The target is a ferredoxin from the Terrabacteria group.

Target sequence: MKTLEELKKLRDESLKKMTMRHVKDGFRIQVGMGTCGIASGARPILNAFLEQVEFHDLKNVTVTQVGCMGECAYEPMAELIDESGQSYIYCSLTIPMVREIVDKHIINHQPVHRYLLANRKGA

Starting nanobody, numbered sequentially along the chain: QLQLVESGGGLVQAGGSLRLSCTASGSDDIMGWFRQGPGKEREFVAYILVSIEKTYYADSVKGRFTISRDNAKNTLYLQMNSLKSEDTAVYYCAAIYFDGDRPRKVWGKGTRVTVSS

Co-folded model of the target and the binder:
Amino acid sequence: MKTLEELKKLRDESLKKMTMRHVKDGFRIQVGMGTCGIASGARPILNAFLEQVEFHDLKNVTVTQVGCMGECAYEPMAELIDESGQSYIYCSLTIPMVREIVDKHIINHQPVHRYLLANRKGA
Amino acid sequence: QLQLVESGGGLVQAGGSLRLSCTASGSDDIMGWFRQGPGKEREFVAYILVSIEKTYYADSVKGRFTISRDNAKNTLYLQMNSLKSEDTAVYYCAAIYFDGDRPRKVWGKGTRVTVSS
């Protein structure tokens, strides 16, 4: 995950520099919808992200479904990728957490570090 | 058929207060307020999550505006205090409902608020 993330980050940073004057406040949200994720309630989490994006008219934000994210014990999970290509993996998500992530991270550009997999997996 | 009807807009002096109302005919999840000032894009003001009674505010209005809901009347309120000229805008009520798996936002017609100094 970290090695793939580093390679993805380098490529995404290069692409962002080439096109960043055309995209502002862009985010990609990828919700884990593998078997473990669905069993842990990923559908309500997907819907919560979709609702927030629609309510706030976040035109440069996309929400997609992806397969298993490899950490079943931490489902439901979502990966948020910002305009610089930096990846943030949120885990053990609930609907209130989704709304906080959208408000703080997407709208106000302040990651919610206490909800990140990296900070919760090590606890 | 979901319909949103705003009221309560008007002219008010800077430092004054105004209360907006929005009556809905069927929304049951997220309701909130947006505004569009002269020459500006429409911007978020506040919303309430009805199911968990949680409120959220834009930084520019936090501490001055209060969103609330009368559950019996299905009416959303926005209490606006300490009004500033930059609060001059058309205020829109909005609600979200799901059409199957698709969220859809419904807008009211808007109510104009003008803050004179």

Every structure and binding outcome here is computed, not measured.

## Mutant 1: positions 47 and 105

Pairing Tyr47→Lys with Lys105→Phe renders the nanobody a weaker predicted binder than the starting design, our first reference. Its Tyr47 hydrogen-bonds to target Gln52, while its Lys105 bonds to the backbone of target Phe55 and forms a salt bridge with target Asp57. Phenylalanine can make neither of lysine's links, but without a reliable pose, either mutation could be responsible.

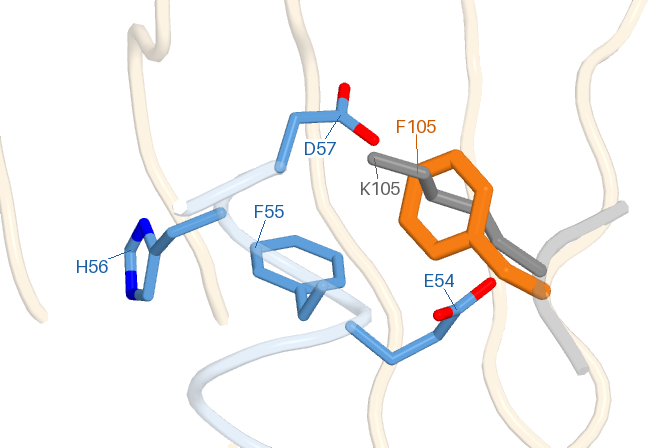
Lys105→Phe overlaid near target Glu54 through Asp57, with the old side chain gray, the new one orange and target residues blue. These views use one predicted model apiece and draw its polar contacts as dashes; the text follows the consensus of the predictions, so the two can differ.

## Mutant 2: positions 52 and 105

Think of Ile52→Tyr with Lys105→Leu as a predicted downgrade to binding. The binder's Ile52 rests against target Pro96, where tyrosine may be too bulky, and leucine lacks the charge that pairs with target Asp57. The modelled placement is too uncertain to separate these explanations.

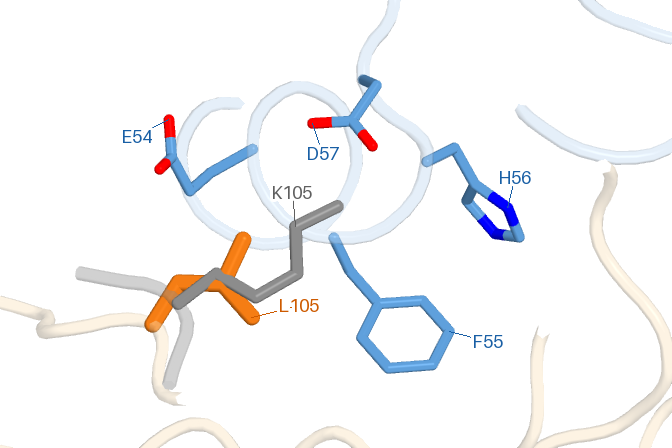
Lys105→Leu overlaid near target Glu54 through Asp57.

## Mutant 3: positions 98 and 103

Our model suggests that Phe98→Trp with Pro103→Val hinders recognition of the target. In the reference, Phe98 lies against target Asn47 and Glu51, and Pro103 against target Leu50 and Glu54. No dependable pose emerges to show which change upsets this fit along the helix.

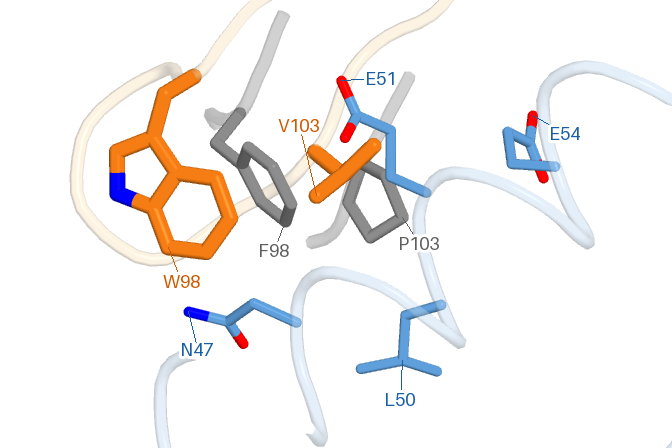
Phe98→Trp and Pro103→Val overlaid near target Asn47, Leu50, Glu51 and Glu54.

## Mutant 4: positions 30 and 96

Ile30→Val with Ile96→Arg is predicted to render the binder less potent. Both isoleucines contact target Glu51 and Phe55. Valine offers less surface, and arginine brings a long, charged side chain to a close-packed spot. Either could explain why the mutant finds no convincing pose.

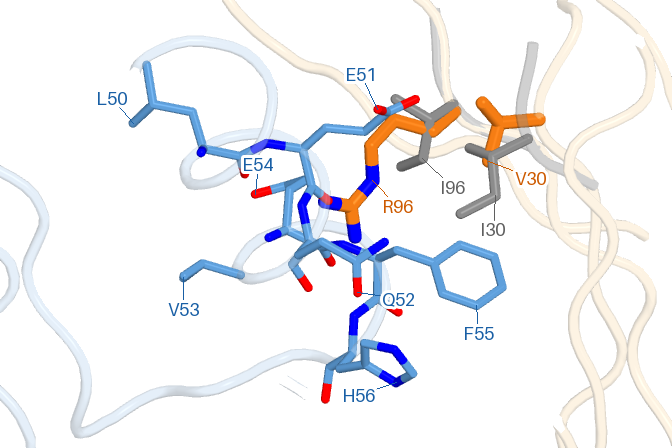
Ile30→Val and Ile96→Arg overlaid near target Leu50 through His56.

## Mutant 5: position 32

Think of Gly32→Asp as a downgrade to modelled binding. The binder's Gly32 only grazes target Phe55, yet replacing it leaves the pose uncertain. Having no side chain, glycine probably leaves room for that aromatic ring.

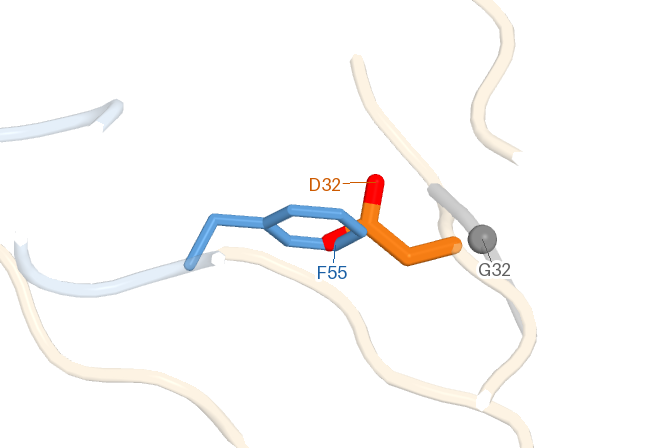
Gly32→Asp overlaid near target Phe55.

## Mutant 6: positions 32 and 49

Our model suggests that Gly32→Gln with Leu49→Arg impairs recognition. The binder's Leu49 leans on target Arg99, so arginine could bring two positive charges together, while glutamine could crowd target Phe55. With no trustworthy pose, both remain guesses.

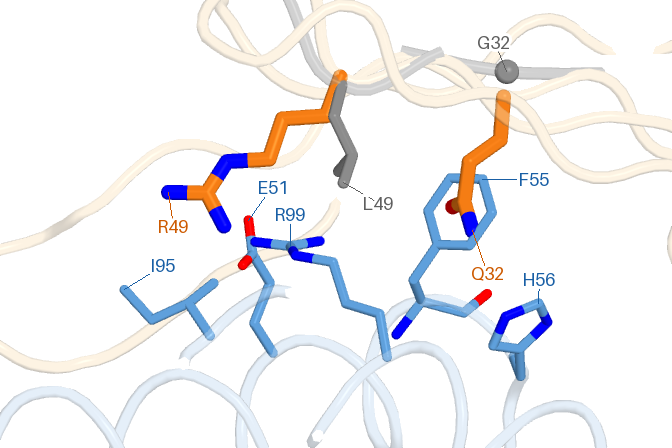
Gly32→Gln and Leu49→Arg overlaid near target residues including Phe55 and Arg99.

## Mutant 7: positions 30 and 94

Ile30→Asp with Ala94→Ile renders predicted binding weaker. Aspartate replaces a hydrophobic contact with a negative charge beside target Glu51, and isoleucine enlarges a residue that just brushes target Phe55. Repulsion and crowding are both plausible, though the pose is unresolved.

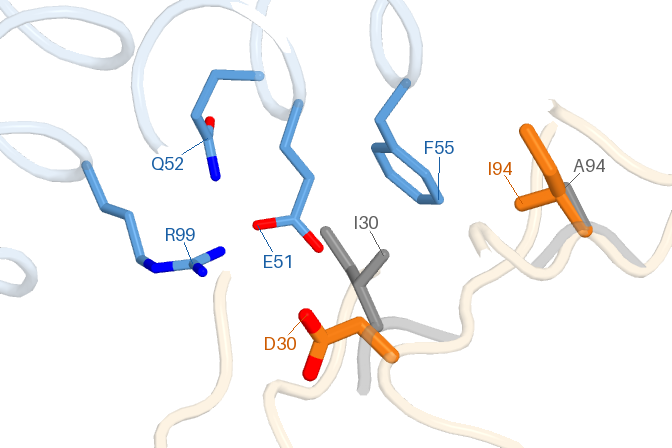
Ile30→Asp and Ala94→Ile overlaid near target Glu51, Gln52, Phe55 and Arg99.

## Mutant 8: position 98

Think of Phe98→Trp alone as a large predicted upgrade, giving us a new reference. Tryptophan keeps the contacts with target Asn47 and Glu51, reaches target Leu50 and adds a hydrogen bond to that glutamate. Its larger ring and NH group apparently outweigh a lost contact between binder Ile96 and target Glu51. This points to Pro103→Val as the problem in mutant 3.

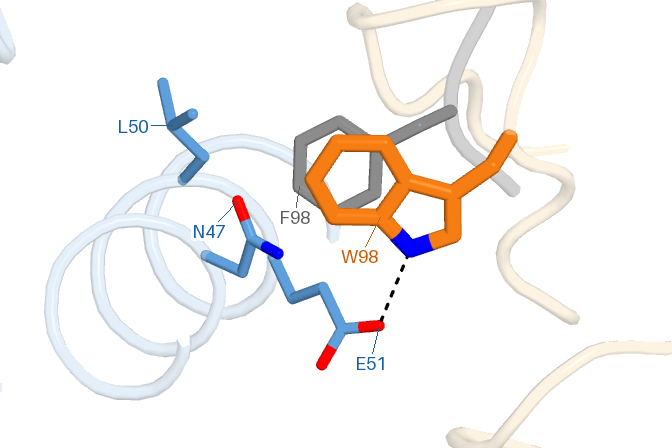
Phe98→Trp overlaid in the new pose, with target Asn47, Leu50 and Glu51.

## Mutant 9: positions 32 and 104

Our model suggests that Gly32→Asp with Arg104→His greatly hinders recognition. The binder's Arg104 only skims target Glu54, and the mutant cannot be placed reliably. Aspartate beside target Phe55 is the likelier culprit, since it also hurts alone.

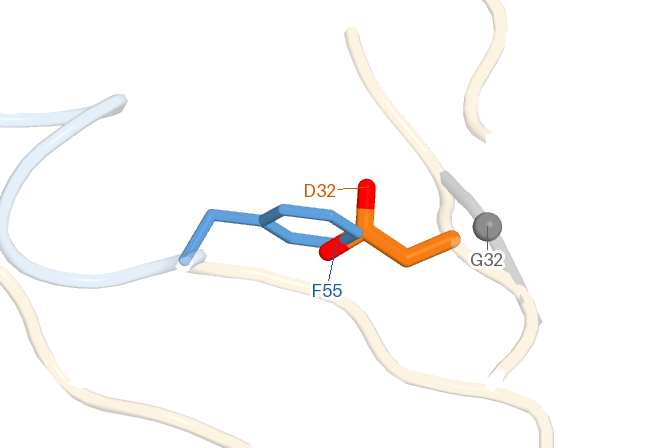
Gly32→Asp laid onto the reference pose beside target Phe55.

## Mutant 10: position 96

Ile96→Val renders the binder neither more nor less potent in the prediction, so the reference stays. Valine sits against target Glu54 and Phe55 just as isoleucine does, suggesting that the extra carbon contributes little.

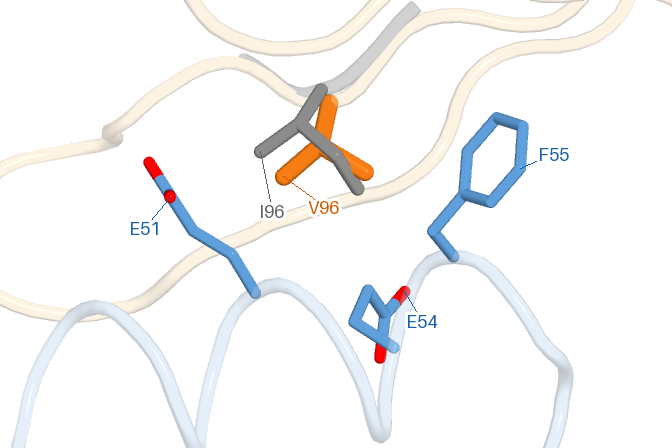
Ile96→Val with target Glu51, Glu54 and Phe55.

## Mutant 11: positions 29 and 54

Think of Asp29→Ser with Lys54→Asp as an upgrade to predicted binding, and both join the reference. The binder's Asp29 holds a negative charge near target Glu51, whereas serine hydrogen-bonds to it. Binder Lys54 has no steady contact, and its replacement scarcely reaches target Pro96. Relieved repulsion seems the likelier benefit, but neither mutation is tested alone.

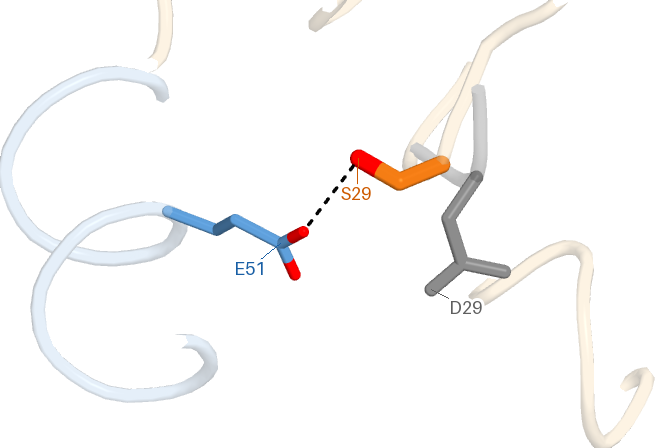
Asp29→Ser with target Glu51.

## Mutant 12: positions 32 and 54

Our model suggests that Gly32→Lys with Asp54→Gly severely hinders recognition. The new lysine forms a salt bridge with target Glu54, but in a different pose, and the faint contact with target Pro96 disappears. Perhaps lysine cannot fit beside target Phe55 in the original arrangement.

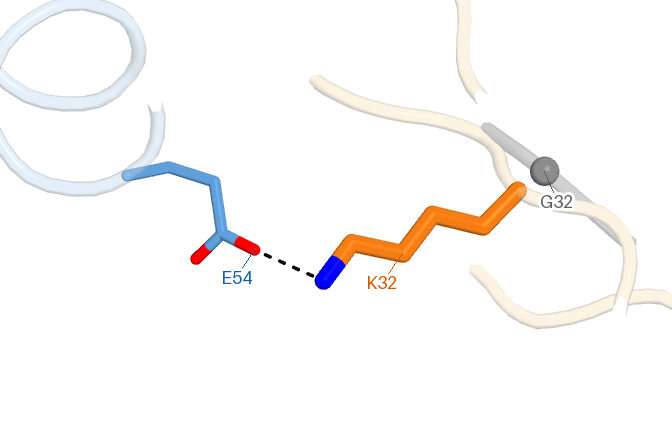
Gly32→Lys overlaid in the new pose, with target Glu54.

## Mutant 13: positions 29 and 96

Ser29→Thr with Ile96→Val renders predicted binding stronger, and this mutant becomes the reference. Threonine keeps the hydrogen bond to target Glu51 and now also packs against it, while valine preserves isoleucine's contacts. Since valine alone is neutral in mutant 10, threonine's extra methyl group probably supplies the gain.

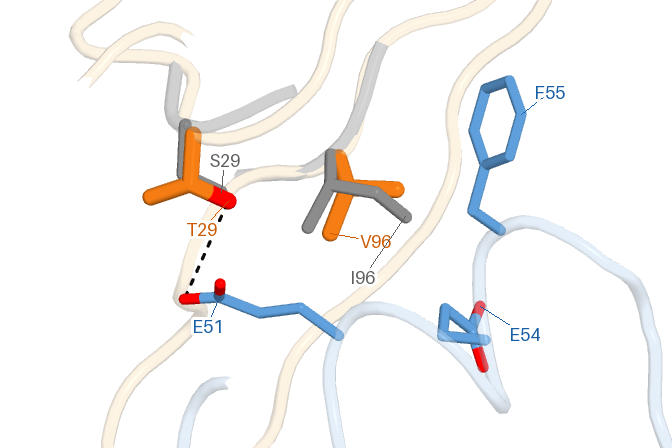
Ser29→Thr and Ile96→Val with target Glu51, Glu54 and Phe55.

## Mutant 14: positions 98 and 103

Think of Trp98→Lys with Pro103→Leu as a steep predicted downgrade. Leucine retains proline's contacts, but lysine holds none of tryptophan's, making it the main suspect. Binder Ile52 also loses target Pro96. New links from binder Asp54 and Tyr56 to target Arg99 and Asp103, respectively, do not compensate.

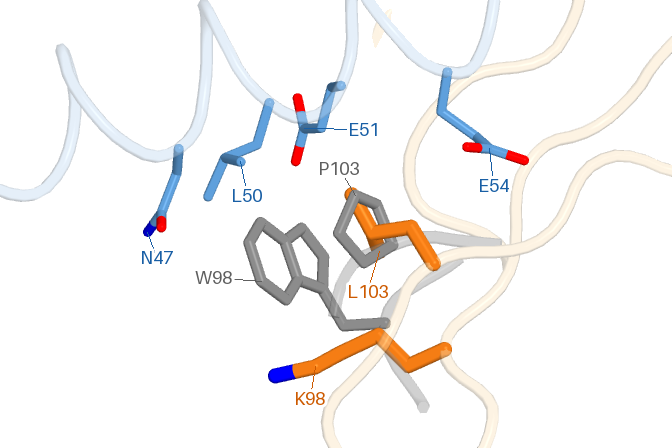
Trp98→Lys and Pro103→Leu with target Asn47, Leu50, Glu51 and Glu54.

## Mutant 15: positions 47 and 105

Our model suggests that Tyr47→Val with Lys105→Trp sharply reduces recognition. Valine still touches target Phe55 but loses the hydrogen bond to target Gln52. The pose changes, with tryptophan meeting target Arg11 and hydrogen-bonding to target Glu54, and the salt bridge to target Asp57 is gone.

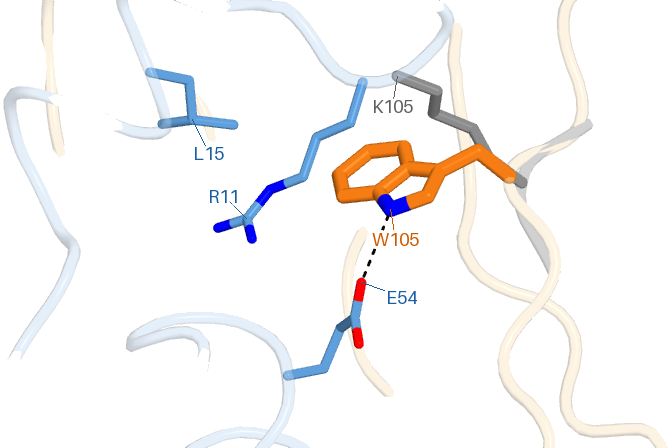
Lys105→Trp overlaid in the new pose, with target Arg11, Leu15 and Glu54.

## Mutant 16: position 32

Gly32→Trp is predicted to render the binder far less potent, and no clear pose remains. A large neutral side chain hurts here, as does a small charged one, which suggests that space beside target Phe55 is the constraint.

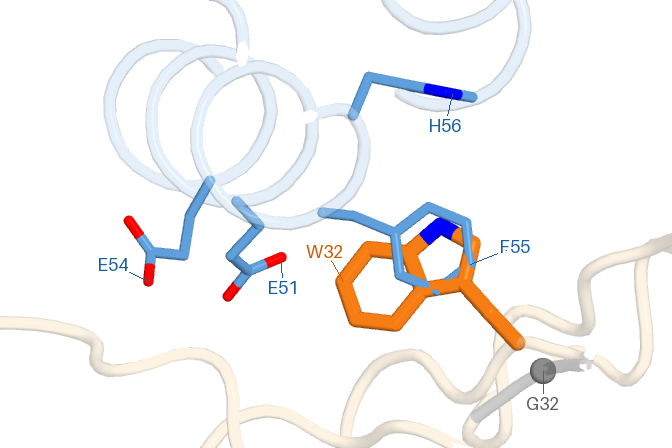
Gly32→Trp overlaid near target Glu51, Glu54, Phe55 and His56.

## Mutant 17: position 98

Think of Trp98→His as a downgrade to computed binding. Histidine keeps the contacts with target Asn47 and Glu51, including the hydrogen bond, but misses target Leu50. Tryptophan's broad hydrophobic surface therefore seems to matter.

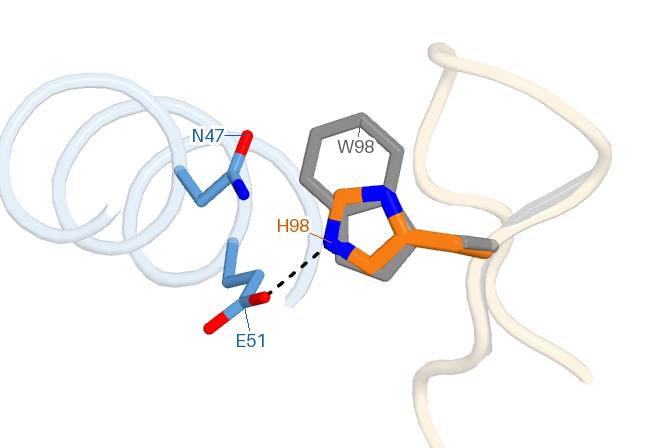
Trp98→His overlaid in the new pose, with target Asn47 and Glu51.

## Mutant 18: position 98

Our model suggests that Trp98→Pro hinders recognition. Proline makes no lasting target contact where tryptophan spans two helical turns. Binder Pro103 also loses target Glu54, possibly because the new proline reshapes the loop.

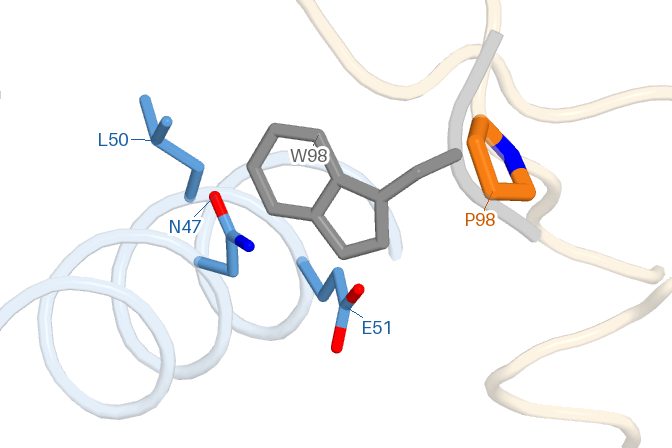
Trp98→Pro with target Asn47, Leu50 and Glu51.

## What the predictions favor

The best design overall is mutant 13, with far better predicted binding than the start. It carries Asp29→Thr, Lys54→Asp, Ile96→Val and Phe98→Trp.

Final sequence: QLQLVESGGGLVQAGGSLRLSCTASGSDTIMGWFRQGPGKEREFVAYILVSIEDTYYADSVKGRFTISRDNAKNTLYLQMNSLKSEDTAVYYCAAVYWDGDRPRKVWGKGTRVTVSS

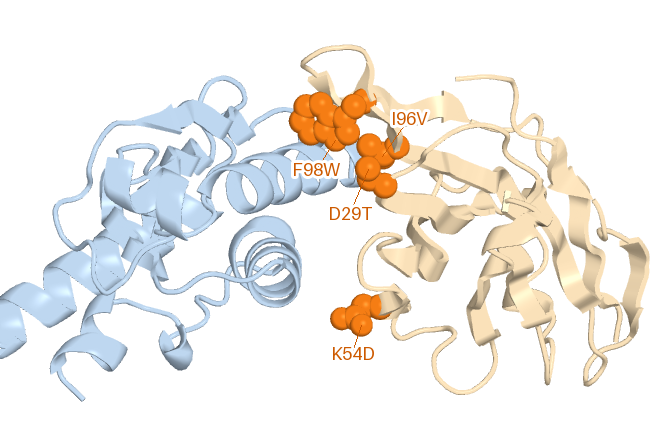
The final complex, with the target pale blue, the binder pale orange and side chains that differ from the start as orange spheres.

The predictions favor a binder that covers the target's helical face from Asn47 to Phe55. The clearest preference is tryptophan at binder position 98, which both reaches target Leu50 and hydrogen-bonds to target Glu51. A small hydroxyl side chain at binder position 29 appears to suit the same glutamate, and proline is worth keeping at 103.

Around target Phe55, the favored binder places hydrophobic Ile30, Phe34, Phe44 and either valine or isoleucine at 96. Its Tyr47 and Lys105 supply polar links to target Gln52 and Asp57, though neither is tested alone, and its Ile52 and Tyr56 cover target Pro96 and Arg99.

The predictions argue against negative charge beside target Glu51, giving up those polar links, shrinking the binder's Trp98, or adding a side chain at its Gly32.